Design review of a nanobody against a cupin domain

The target is a cupin domain-containing protein from Gammaproteobacteria, and the sequence may cover only one domain of it. Its site is mostly strand surface, mixing aromatic and aliphatic side chains with charged ones, bordered by loops. The binder is a 115-residue nanobody. All structures here, and every gain, loss or tie, come from computation rather than measurement.

Target sequence: PLTQIFTNEAGNSSSQPLIRRNEQAEWRDPETGYIRRTVSPSNLKLPFQIVEIEFPPHSRITYETNESSRVVQQQLWVVEGKIEIQLGETSYALGQGDCLAMQLDQPVIYSNHSAQVARYILVVSNQLVPALKESL

Starting nanobody: EVQLVESGGGLVQAGESLRLSCAASGSLPDTAIWGWYRQPPGKQREGVAAILPEGLTGYAESVKGRFAISKANAKNTVYLQMNSLRPEDTAVYYCKVLNGTTDYWGQGTQVTVSS

Numbering runs sequentially along each chain and follows no antibody scheme. At the start, the binder's CDR2 lies along target W27, R36, Y63, E64 and L104, its CDR1 meets W27, T38 and Q49, and its CDR3 meets E23, A25 and W27. Each variant edits the incumbent, the best design so far, and is compared with it.

The first edit is T57I in CDR2, where the threonine makes a backbone-to-backbone hydrogen bond with target E64 and another bond to that residue's backbone. Introduced into the binder, it gives an improved predicted affinity and becomes the incumbent. Only the backbone pairing remains. Isoleucine may favor the extended shape this pairing needs, though the contacts alone do not explain the gain.

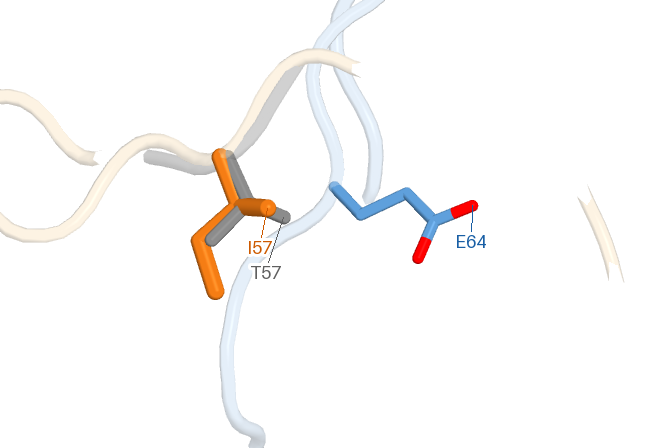
T57I beside target E64, with the old side chain gray, the new one orange and target residues blue. Dashes in these pictures mark polar contacts in a single prediction; some don't hold up in repeat predictions, and the text doesn't count them.

G55R replaces a CDR2 glycine that only grazes target E64 and T65. The edit leaves the modelled complex about as stable as before and is not kept. The arginine reaches target L128, and binder P53 meets target R36, but the new charge finds no salt bridge, which may be why it adds little.

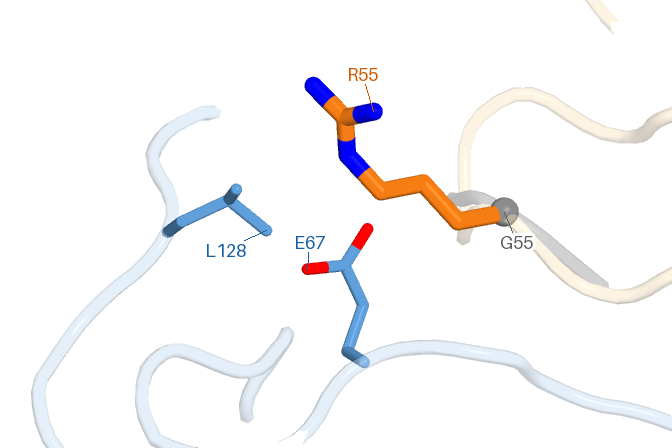
G55R with target E67 and L128.

G58S changes another CDR2 glycine, this one in faint contact with target T62 and Y63. The predicted outcome is no real change in binding, so the incumbent stays. Serine rests against Y63, showing room for a side chain, but perhaps buries too little to matter.

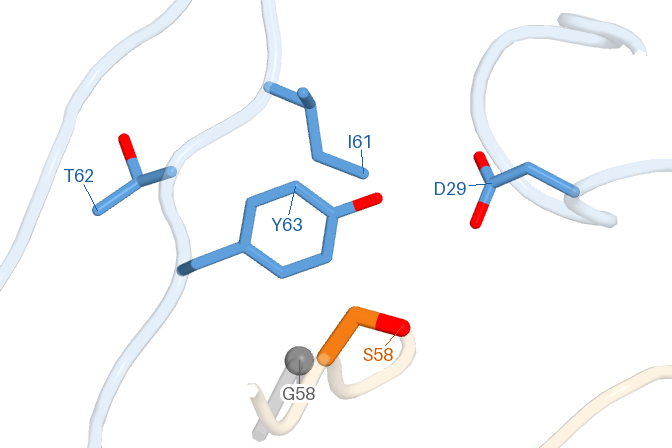
G58S with target D29, I61, T62 and Y63.

E54V removes a CDR2 glutamate that forms a salt bridge with target R36 and leans on L104. For this variant, we'd expect binding to be far weaker than the incumbent's. The model cannot place it reliably on the target. A short, neutral valine cannot pair with arginine, and losing that pairing is the likely cost.

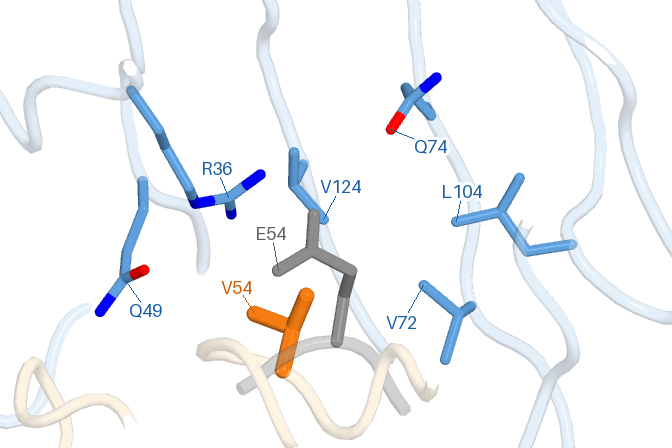
E54V with target R36, Q49, V72, Q74, L104 and V124.

The next variant combines E54Y, at the same partner of target R36, with I57T, which restores threonine opposite target E64. Together they give a severely compromised predicted affinity, and again no trustworthy bound arrangement emerges. The pair removes the charge and undoes an earlier gain, so this variant cannot apportion the blame.

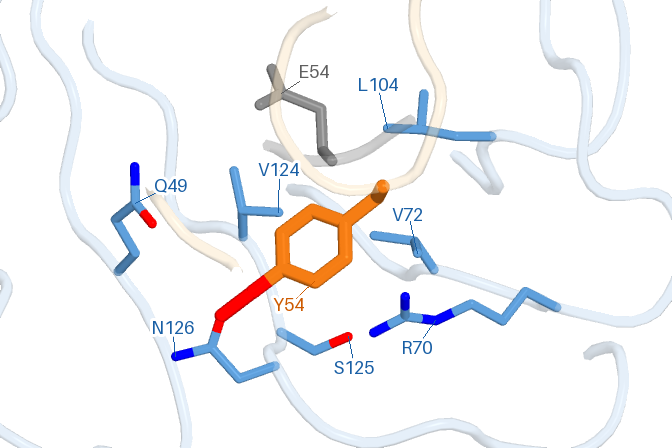
E54Y with target Q49, R70, V72, L104, V124, S125 and N126.

L52M alters a CDR2 leucine that touches both target W27 and Y63. The edit is predicted to destabilize the complex and is dropped. Methionine keeps W27 but trades Y63 for R36. The branched leucine probably fits between the aromatic rings better than a flexible, unbranched chain.

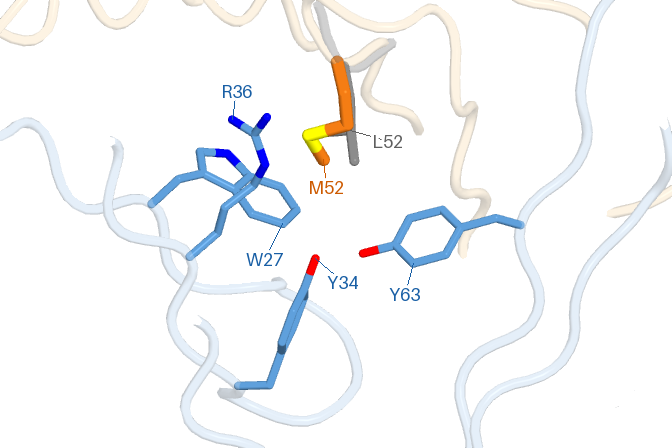
L52M with target W27, Y34, R36 and Y63.

T101V swaps a hydroxyl for a methyl on a CDR3 residue lying against target E23. The computed outcome is essentially unchanged binding, and threonine stays. Valine makes the same contact, suggesting that the hydroxyl contributes little.

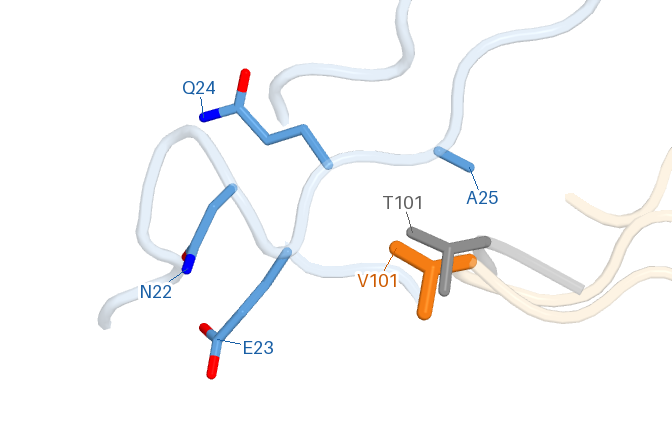
T101V with target N22, E23, Q24 and A25.

A50M lengthens a CDR2 alanine that touches target W27. We'd expect this variant to bind more strongly than the incumbent, which it replaces. Methionine also contacts W27 and plausibly covers more of the indole ring. The gain comes even though binder L52 loses touch with W27, and binder T101 with target E23.

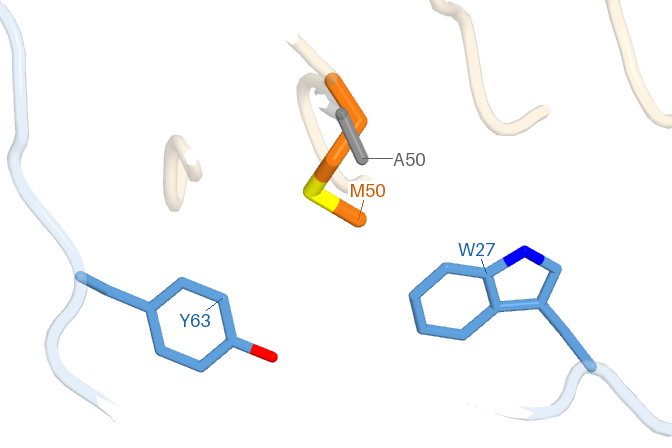
A50M with target W27 and Y63.

E54Y now comes alone, replacing the glutamate that pairs with target R36 and touches L104. It gives a sharply reduced predicted affinity and no dependable placement, and is rejected. Tyrosine is thus damaging even with binder I57 in place, consistent with the loss of the salt bridge.

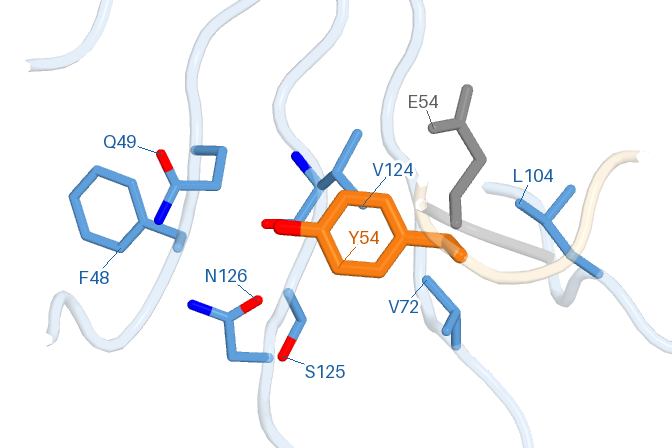
E54Y laid onto the earlier design's pose, with target F48, Q49, V72, L104, V124, S125 and N126.

P29T and G58T come together, changing a CDR1 proline against target S42 and the glycine that skims target Y63. The pair stabilizes the modelled complex, and both edits carry forward. Binder T29 keeps the S42 contact, T58 lies against target I61 and Y63, and binder L52 regains W27. Threonine's extra methyl at 58 could supply packing that serine did not, but neither edit is isolated.

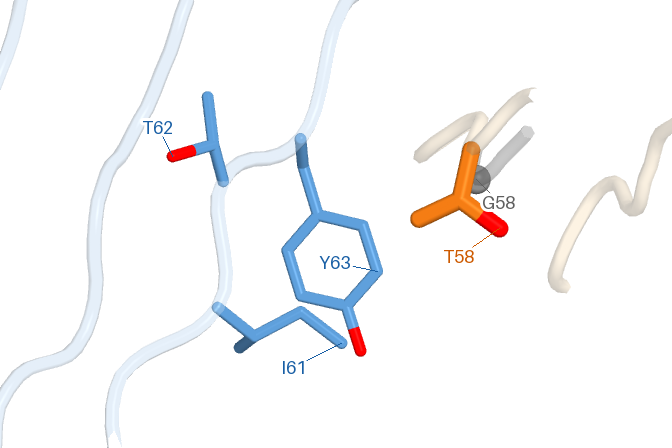
G58T with target I61, T62 and Y63.

T29H changes that new CDR1 threonine beside target S42. The predicted outcome is no appreciable change in binding, so T29 remains. Histidine hydrogen-bonds to S42 and touches target N43, while binder L28, D30 and I57 add contacts with target K45, N126 and T65, respectively. Polar contacts on these loops may merely replace interactions with water.

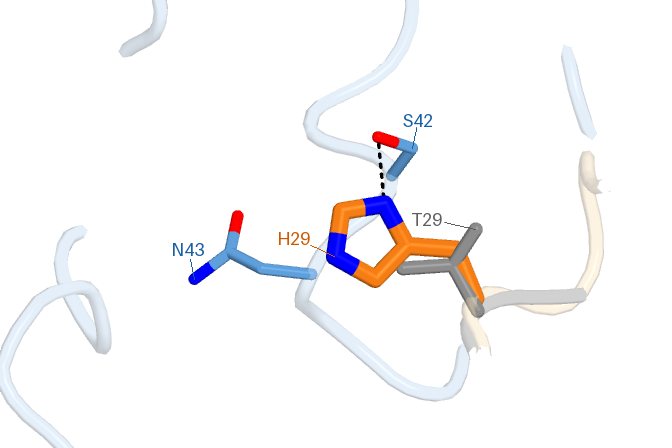
T29H with target S42 and N43.

D30N neutralizes a CDR1 aspartate salt-bridged to target K45, while L56V shortens a CDR2 leucine touching target Y63 and L104. For this variant, we'd expect much weaker binding than the incumbent's. Its position on the target is too uncertain to read contacts from. The lost charge, the reduced hydrophobic reach or both could be responsible.

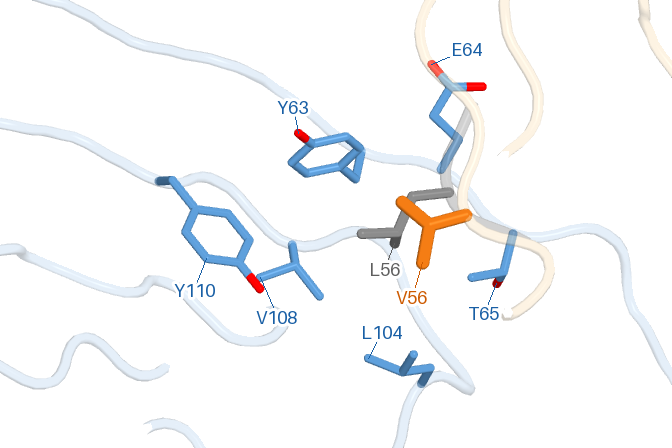
L56V with target Y63, E64, T65, L104, V108 and Y110.

L52A and T58S trim the leucine between target W27 and Y63 and the threonine against target I61 and Y63. They give a greatly compromised predicted affinity and are discarded. Serine keeps both partners, whereas alanine loses the aromatic pair and only brushes target R36. Other contacts shift, and binder D30 loses its bridge to target K45. A gap at 52 is the likelier cause, given L52M, though the edits are not separated.

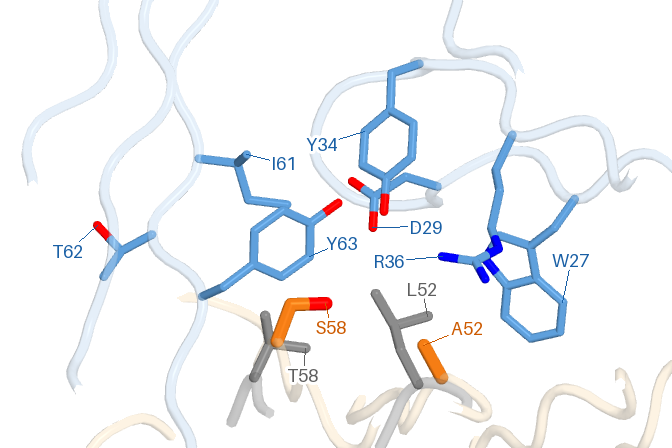
T58S and L52A with target W27, D29, Y34, R36, I61, T62 and Y63.

I33Q puts an amide in place of a CDR1 isoleucine resting on target W27. The edit destabilizes the predicted complex and is not adopted. Glutamine still touches W27, but binder L52 no longer does, and binder T101 returns to target E23. A polar, flexible chain probably suits this hydrophobic cluster less well than compact isoleucine.

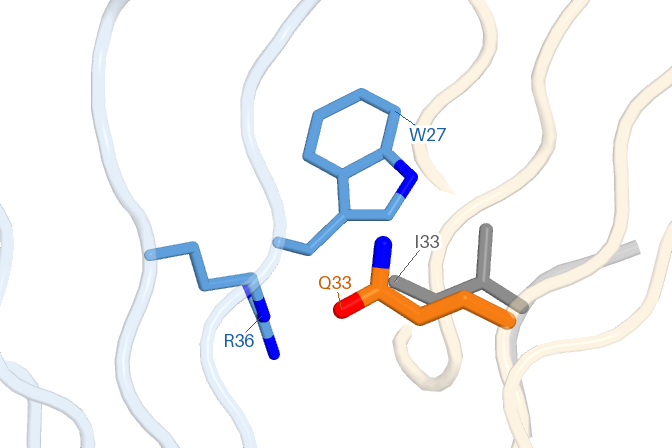
I33Q with target W27 and R36.

E54W puts tryptophan where glutamate meets target R36 and L104. The computed outcome is a loss of binding, though milder than with valine or tyrosine, and E54 stays. Tryptophan contacts target Q49, V72 and V124 and hydrogen-bonds to N126. These contacts may partly compensate, but the bridge to R36 is gone, as is that between binder D30 and target K45.

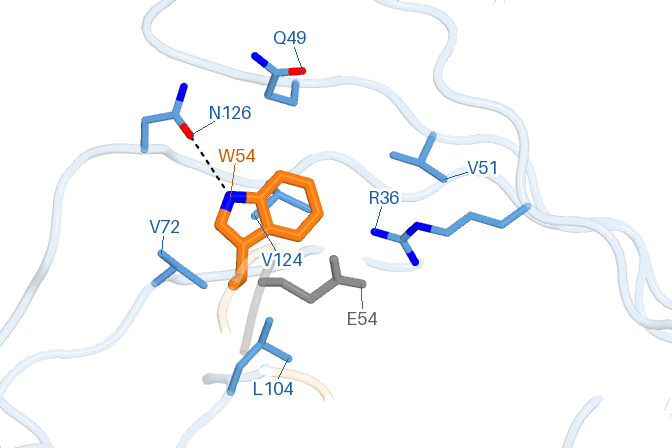
E54W with target R36, Q49, V51, V72, L104, V124 and N126.

T31L enlarges a CDR1 threonine touching target T38, S42 and Q49, and L56F enlarges the leucine against target Y63 and L104. We'd expect binding far weaker than the incumbent's, so neither is kept. Both residues retain their partners, and F56 adds target T65 and V108, yet binder D30 loses its bridge to K45. Extra bulk at either position may push the binder out of register.

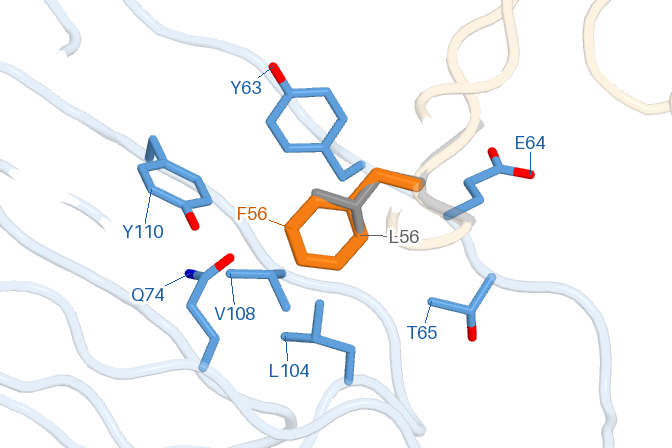
L56F with target Y63, E64, T65, Q74, L104, V108 and Y110.

I33F brings an aromatic ring to the isoleucine's place on target W27. It gives a much lower predicted affinity and is rejected. Phenylalanine touches W27 and R36, and binder P53 also meets R36, but binder D30, L52 and T58 lose target K45, W27 and I61, respectively. The ring seems too large for the cluster, so fit appears to matter alongside hydrophobicity.

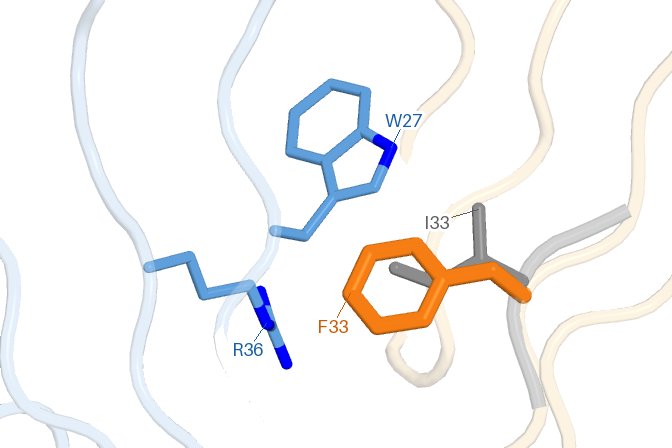
I33F with target W27 and R36.

The best design overall carries P29T, A50M, T57I and G58T. It is predicted to bind far better than the starting nanobody, and its interface is modelled with confidence.

Final nanobody: EVQLVESGGGLVQAGESLRLSCAASGSLTDTAIWGWYRQPPGKQREGVAMILPEGLITYAESVKGRFAISKANAKNTVYLQMNSLRPEDTAVYYCKVLNGTTDYWGQGTQVTVSS

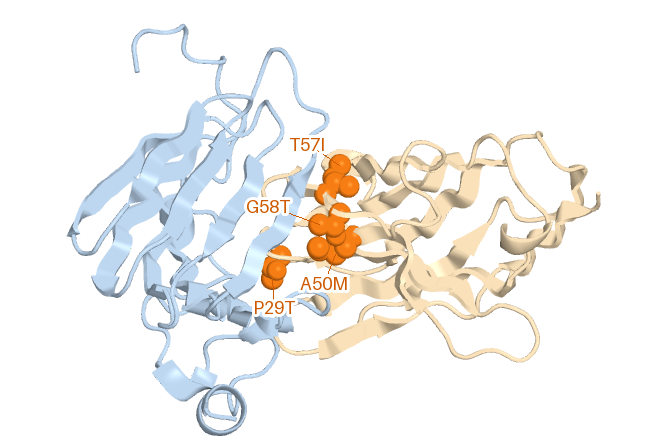
The final complex, with the target pale blue, the binder pale orange and side chains that differ from the start as orange spheres.

The predictions favor a closely fitted aliphatic cluster around target W27, formed by binder I33, M50, L52 and L98. Position 50 benefits from methionine's length, while 33 does worse with an amide or a ring, and 52 prefers leucine to methionine. Along the stretch from target I61 to E64, they favor isoleucine at 57 with its backbone hydrogen bond, and the best design has L56 and T58 against Y63. Its T31 and L56 are best retained, although changes there were tested only in pairs.

The predictions also favor glutamate at binder 54 opposite target R36, since every replacement does worse. The bridge from binder D30 to target K45 looks worth preserving, as its loss accompanies several setbacks, though it is never tested alone. Binder positions 29, 55 and 101 tolerate the single edits tried. The things to avoid are removing those acidic side chains, hollowing out or crowding the W27 cluster, and assuming that added contacts mean stronger predicted binding.